The target is a DUF2505 domain-containing protein from Mobiluncus, possibly a single domain of it.

Target sequence: MLFSKTVECPGSVKSLTEMLKNPRYYARRWQDLDPKASVDINMGARQLRVTSALDISETTVASVSNLVNSGIQARVVEIWDLDTNGLATKGSISVSLAGVPAKASAALKIPVHEVPAEKTAIRIEGEVTCTIPLIGAGLERAVIRRLDQALTREIKVMKEFLGG

Starting binder sequence: EDPLVPLIRDFIPRLHDTEEHLKAAIAAYKVIIVIFKVFLDSFSEDDRRKIRELIEQLRRRIEEMDRAVRAQRRARGGPPN

Folding the sequences together gives this model.
Amino acid sequence: MLFSKTVECPGSVKSLTEMLKNPRYYARRWQDLDPKASVDINMGARQLRVTSALDISETTVASVSNLVNSGIQARVVEIWDLDTNGLATKGSISVSLAGVPAKASAALKIPVHEVPAEKTAIRIEGEVTCTIPLIGAGLERAVIRRLDQALTREIKVMKEFLGG
Amino acid sequence: EDPLVPLIRDFIPRLHDTEEHLKAAIAAYKVIIVIFKVFLDSFSEDDRRKIRELIEQLRRRIEEMDRAVRAQRRARGGPPN
């Protein structure tokens, strides 16, 4: 199921790009879902690649001990193209779950000179795919119906990180 | 009540009889658990309580179906676990 969104990030494209390179940003993003998420940040010449590996608990009961139940393996791959000044211009994100026919992906674009330098617009064009018989389309609709709330939560994380 | 809650409640008791169908159902239940956990804060307090109960039912059902898959493998001459 296709979707299209535009979000306004709290900060300049320079601040956003520095945030995207900072492992503490991803630790804050993943804190509630998997506080032990593995994050790999790979800086290329004109590309930033970030791979997050999550082990999502099947239970809602948080353990106060270090006991870790086997969970659901998720991978998030984010790629950003950088311009000659090292600033993010466009990218992609993909989300997959191990061994299941469900995924999400999006193209990300920062429009040139359309937003004041103190804030950054990101255009998001993507797709949620779930081919599970009987309920797959219902799950796709449920995810897309809740994207605005998820994006608002992500913007809140950015504000907390960037000192908003 | 959010429409996702009754959709999943009605899905859980469905029968799965073959190894292929059991594995597909296990994968489905895992996707549902992830969606519920990712979007948990977007639900009302009452719906969050129902969703936590559904997550636990899904987890228990996954364990049951995993055992059924192993039992079917043994019946076809596969190795015991």

All structures and binding effects described here are computed, and none has been measured.

## Trial 1: F11V+F43Y+E56S

How would predicted binding shift if the binder took on F11V+F43Y+E56S?

Result: It would probably not shift, so the starting binder remains the parent sequence. In helix 1, Val11 keeps the contact Phe11 makes with target Ile135. Loop residue Tyr43 hydrogen-bonds to target Arg146, where Phe43 only rests against it, and Ser56 in helix 3 gives up a marginal contact with target Thr59. The binder also repositions, so gains and losses may cancel.

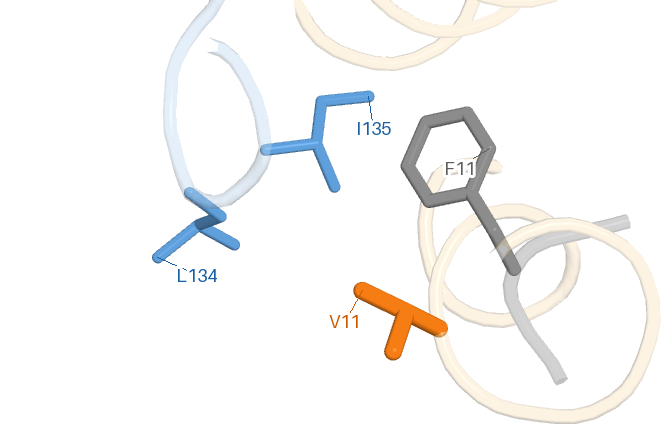
F11V is shown near target Leu134 and Ile135, with the old side chain gray, the new one orange and target residues blue. These views use one predicted model apiece and draw its polar contacts as dashes; the text goes by what most predictions agree on, which may be fewer bonds.

## Trial 2: F39M

Up, down or flat: how does F39M affect predicted binding?

Result: Down, and the mutation is dropped. Phe39, in helix 2, lies against Val143, Arg146 and Ala150 on a target helix. Methionine trades Ala150 for Ala142. A rigid aromatic ring probably covers this patch better than a flexible chain does.

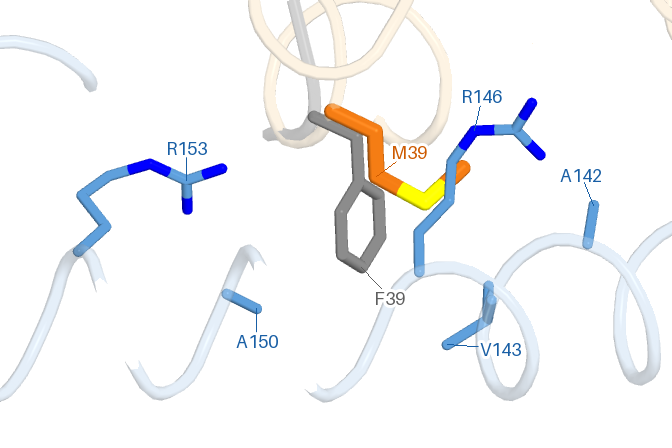
F39M is shown with target Ala142, Val143, Arg146, Ala150 and Arg153.

## Trial 3: V31A+I32V+V34E

What is the predicted effect of V31A+I32V+V34E on binding?

Result: Negative, strongly so, and the parent sequence stays. These helix 2 residues normally meet hydrophobic target side chains: Val31 touches Val100, Ala102 and Ile132; Ile32 touches Ile135 and Leu139; and Val34 touches Ile56, Ile72 and Leu97. The variant cannot be placed reliably, so its contacts are unknown. Shrinking two side chains and putting a charge in a greasy site could each contribute.

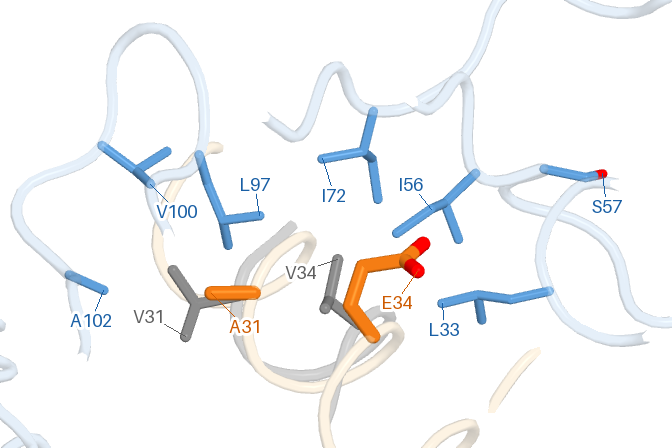
V31A and V34E are laid onto the earlier design's pose, near target Ile56, Ile72, Leu97, Val100 and Ala102.

## Trial 4: F11L+A28L+R59S

Is F11L+A28L+R59S expected to bind more strongly than the parent sequence?

Result: No, predicted binding weakens greatly, and the set is discarded. Leu11 only grazes target Ile135, while Leu28 in helix 2 reaches it as well as target Ile132. In helix 3, Ser59 replaces arginine's contacts with target Glu58 and Thr59 with a hydrogen bond to the Glu58 backbone. Binder Leu7 and Arg14 also lose contacts, suggesting that helix 1 loosens, though no single mutation can be blamed.

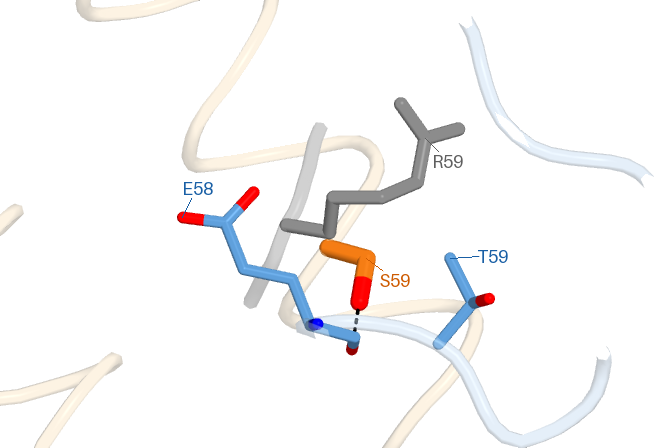
R59S is shown beside target Glu58 and Thr59.

## Trial 5: L4E+I32L+K37R

Does L4E+I32L+K37R raise, lower or preserve predicted binding?

Result: It lowers it sharply, and none of the mutations is kept. Glu4 in helix 1 retains leucine's contact with target Ala142 and adds salt bridges to target Arg145 and Arg146. In helix 2, Lys37 hydrogen-bonds to the target backbone at Ser57 and Thr59, whereas Arg37 does so at Asp32, Leu33 and Ser57. Leu32 loses isoleucine's hold on target Ile135 and Leu139. The new polar contacts may not repay the lost hydrophobic fit.

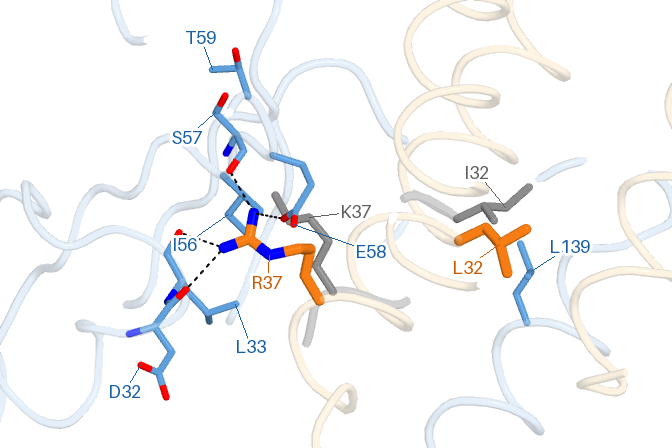
K37R and I32L are shown with target Asp32, Leu33, Ile56, Ser57, Thr59 and Leu139.

## Trial 6: F11M

How would predicted binding shift with F11M in the binder?

Result: It would likely weaken, so Phe11 stays. Methionine still touches target Ile135, but nearby binder Leu7 loses target Gly138, and a new backbone hydrogen bond from binder Val38 to target Arg153 does not appear to compensate. Methionine's flexibility may support helix 1 less well. A ring may not be essential, since valine is tolerated alongside other mutations in trial 1.

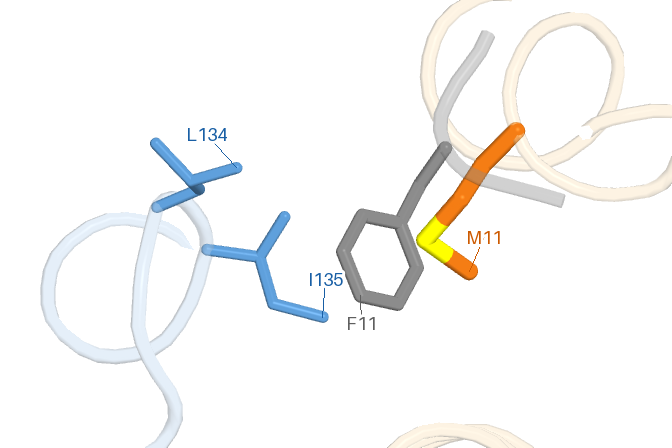
F11M is shown near target Leu134 and Ile135.

## Trial 7: A28V

Does predicted binding go up, go down or stay flat with A28V?

Result: Up, by a large margin, and this variant becomes the parent sequence. Ala28 touches only Ile132 in a hydrophobic target loop, while valine also reaches Ile135. Elsewhere, binder Pro3, Leu7 and Ile26 gain target Arg145, Leu139 and Leu67, respectively, as binder Leu4 and Val31 lose contacts. Valine may fill a small gap, but reach alone is no guarantee: leucine touches the same residues in the weaker variant of trial 4.

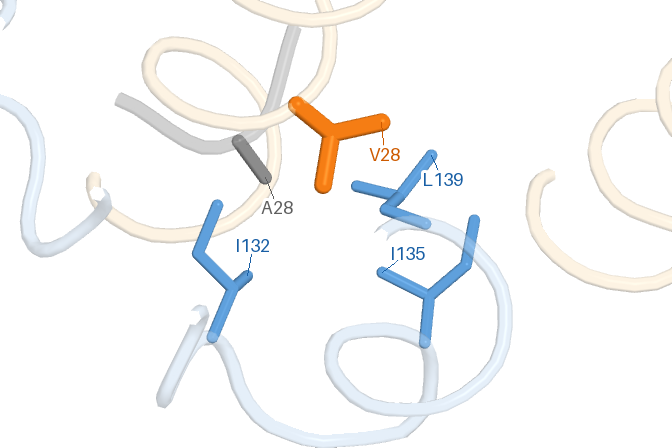
A28V is shown with target Ile132, Ile135 and Leu139.

## Trial 8: K37M+R59L+I62T

What is the predicted effect of K37M+R59L+I62T on binding?

Result: Neutral, so the parent sequence is unchanged. Met37 gives up lysine's hydrogen bond to the target Ser57 backbone, keeps target Ile56 and adds Val61. In helix 3, Leu59 meets target Ser63 and Ser65, where Arg59 meets Val68, and Thr62 keeps target Leu67 but loses Val68. Binder Ile33 and Phe36 also gain target Val61, so nonpolar contact may offset the missing bond.

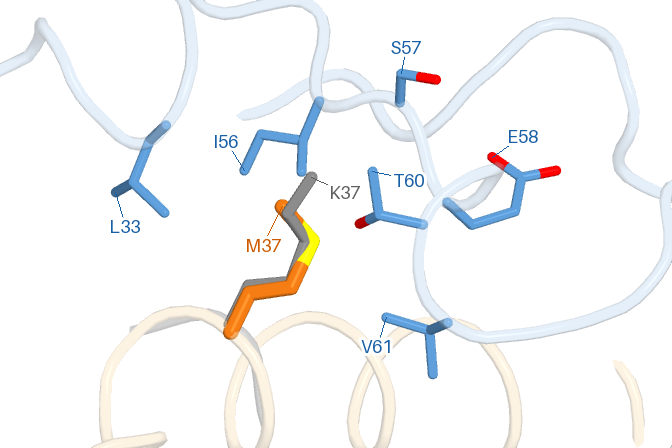
K37M is shown with target Leu33, Ile56, Ser57, Glu58, Thr60 and Val61.

## Trial 9: Q57E

Does Q57E bring stronger predicted binding than the parent sequence has?

Result: No, it is expected to weaken greatly, and Gln57 stays. Neither side chain at this helix 3 position contacts the target consistently. Yet the binder shifts, and its Pro3, Leu7 and Ala27 lose target Arg145, Leu139 and Ile132, respectively. The added negative charge may act indirectly, but local contacts do not explain the result.

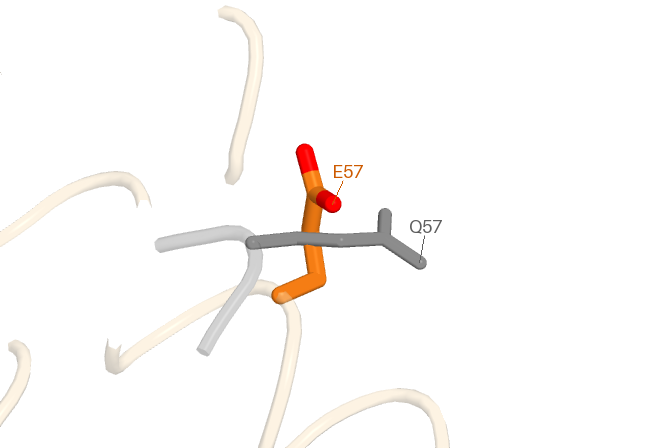
Q57E is shown with no target residue close enough to draw.

## Trial 10: Y29K

Is Y29K predicted to raise, lower or preserve binding?

Result: It preserves it, and the parent sequence keeps Tyr29. This helix 2 tyrosine rests against target Val68, whereas lysine forms a salt bridge with target Glu58. Binder Ile26 and Asp66 lose target Leu67, and binder Glu63 loses target Ser65, so the charge pair may simply balance those losses.

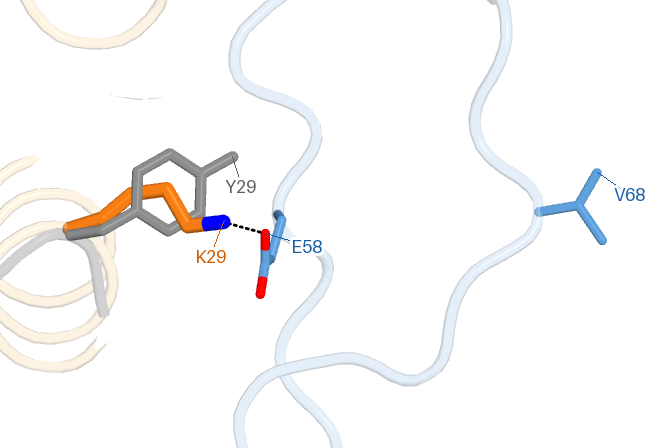
Y29K is shown with target Glu58 and Val68.

## Trial 11: R59K

How would predicted binding shift if the binder took on R59K?

Result: It would likely weaken a great deal, so Arg59 stays. Lysine keeps the charge but leaves target Val68 and hydrogen-bonds to the target Glu58 backbone, as serine does in trial 4. The binder moves, separating its Leu7, Ala27 and Val28 from target Leu139, Ile132 and Ile135, respectively. That displacement may matter more than charge, since uncharged leucine is tolerated within trial 8.

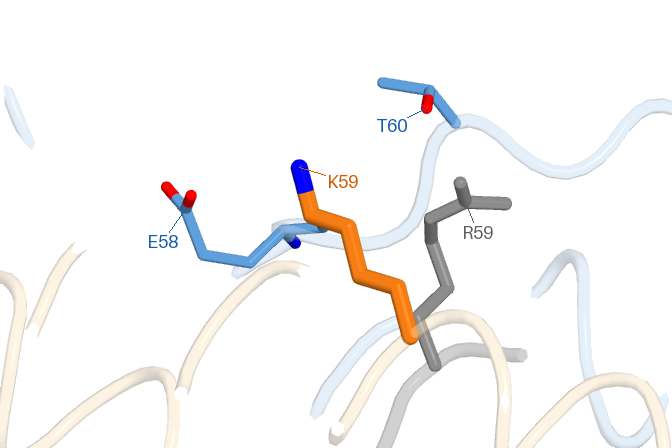
R59K is shown near target Glu58 and Thr60, with the old binder laid onto the new pose.

## Trial 12: A27V

Up, down or flat: what does A27V do to predicted binding?

Result: Down, and the mutation is set aside. Ala27 in helix 2 touches target Val100 and Ile132, while valine keeps only Val100. The pose changes, and binder Leu7 and Val28 lose target Leu139 and Ile135, respectively. This spot probably has too little room for a branched side chain.

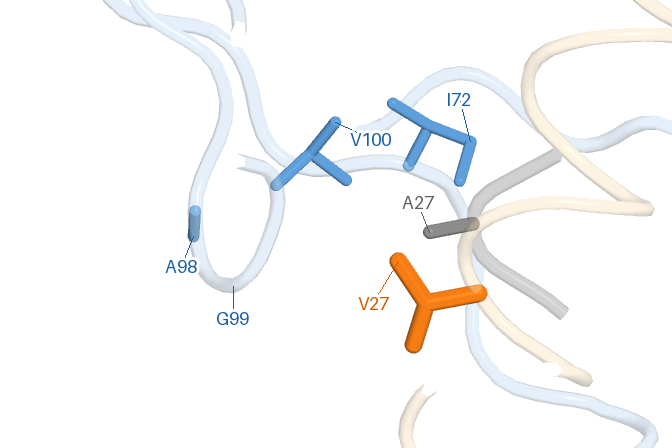
A27V is shown near target Ile72, Ala98, Gly99 and Val100, with the old binder laid onto the new pose.

## Trial 13: L40V

How is L40V predicted to affect binding?

Result: Neutral, and Leu40 is retained. Although it belongs to helix 2, neither leucine nor valine here makes lasting contact with the target, which probably explains why the smaller side chain is tolerated.

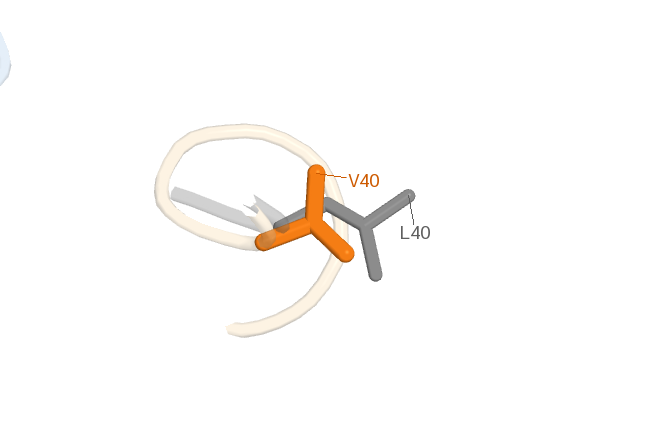
L40V is shown with no target residue within drawing range.

## Trial 14: P13G

Is P13G expected to bring about stronger binding than that of the parent sequence?

Result: No; predicted binding is about the same, and the parent sequence stands. Glycine allows far more backbone freedom than proline, but neither engages the target from this position in helix 1.

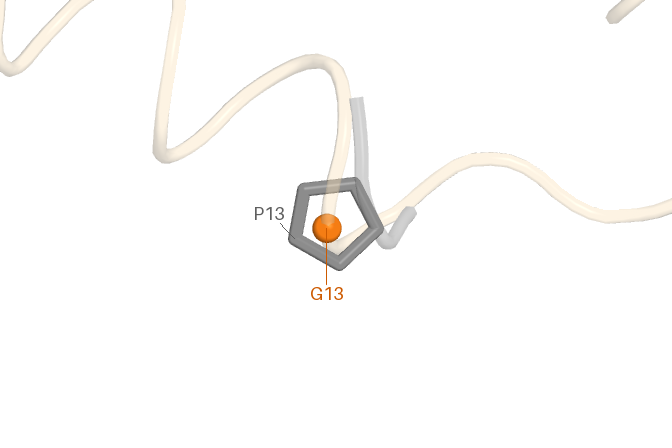
P13G is shown without target residues, as none lies close enough.

## Trial 15: D66I

Does D66I raise, lower or preserve predicted binding?

Result: It preserves it, and the mutation is not adopted. Asp66 in helix 3 lies against target Leu67, which isoleucine only brushes despite being hydrophobic. Binder Tyr29 gains target Glu58 and Leu67, while binder Ile26 and Glu63 lose contacts, apparently an even exchange.

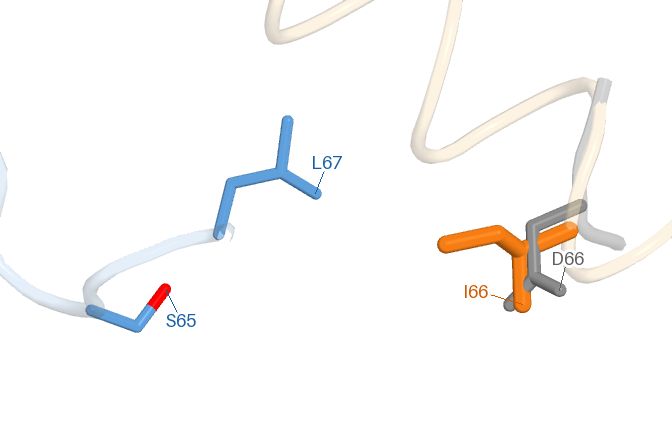
D66I is shown beside target Ser65 and Leu67.

## Trial 16: P13G+V28A+Y29K

How would predicted binding shift with P13G+V28A+Y29K in the binder?

Result: It would probably strengthen, and this variant becomes the parent sequence. Gly13 stays clear of the target, Ala28 keeps target Ile132 but gives up Ile135, and Lys29 swaps target Val68 for the Glu58 salt bridge. Binder His21, Ala24 and Ile35 gain target Leu134, Pro133 and Leu139, respectively. P13G and Y29K are each neutral alone, and V28A reverses an earlier gain, so the benefit seems to depend on the combination.

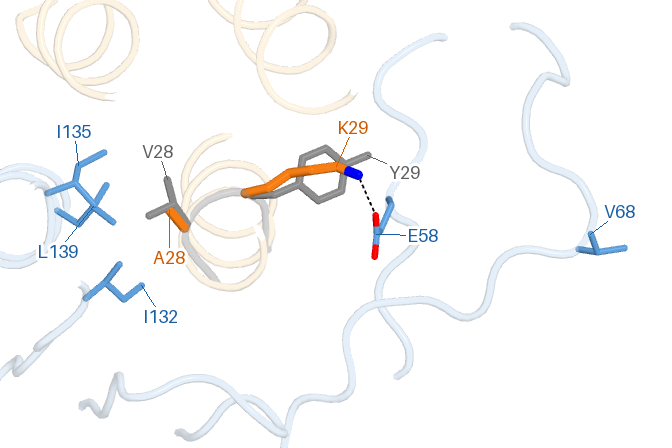
V28A and Y29K are shown with target Glu58, Val68, Ile132, Ile135 and Leu139.

## What the target wants from a binder

The best design overall comes from trial 16. It differs from the start only by P13G+Y29K, yet is predicted to bind far better, with a confidently modelled interface.

Final binder sequence: EDPLVPLIRDFIGRLHDTEEHLKAAIAAKKVIIVIFKVFLDSFSEDDRRKIRELIEQLRRRIEEMDRAVRAQRRARGGPPN

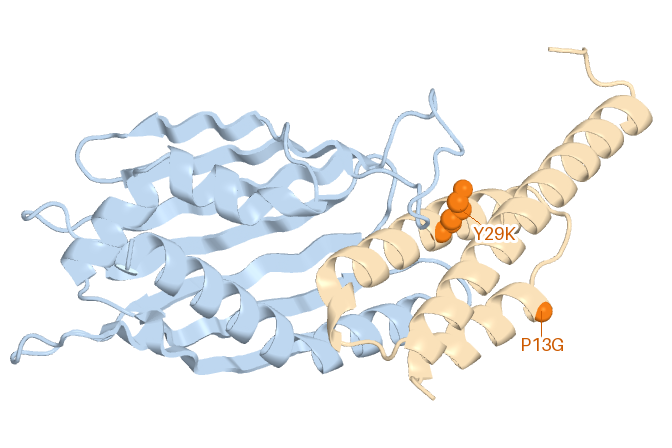
The whole final complex shows the target in pale blue and the binder in pale orange, with side chains that differ from the start as orange spheres.

The predictions favor a hydrophobic face on binder helix 2, with Val31, Ile33, Val34, Ile35 and Val38 covering target Leu33, Ile72, Leu97, Leu139 and Val143. They prefer phenylalanine at binder position 39, against target Arg146 and Ala150, and alanine at 27, beside target Val100 and Ile132. Position 28 suits alanine or valine, depending on the surrounding sequence. From helix 1, Leu7 and Phe11 cover the target around Ile135.

Polar contacts accompany this core: binder Asp2 and Ser42 engage target Arg146, binder Lys29 pairs with target Glu58, and binder Lys37 bonds to the target backbone. Extra salt bridges do not by themselves ensure a predicted gain.

The predictions disfavor methionine at binder positions 11 and 39, valine at 27, glutamate at 57 and lysine at 59. Smaller or charged replacements at 31, 32 and 34 also look risky, though these are tested only alongside other mutations.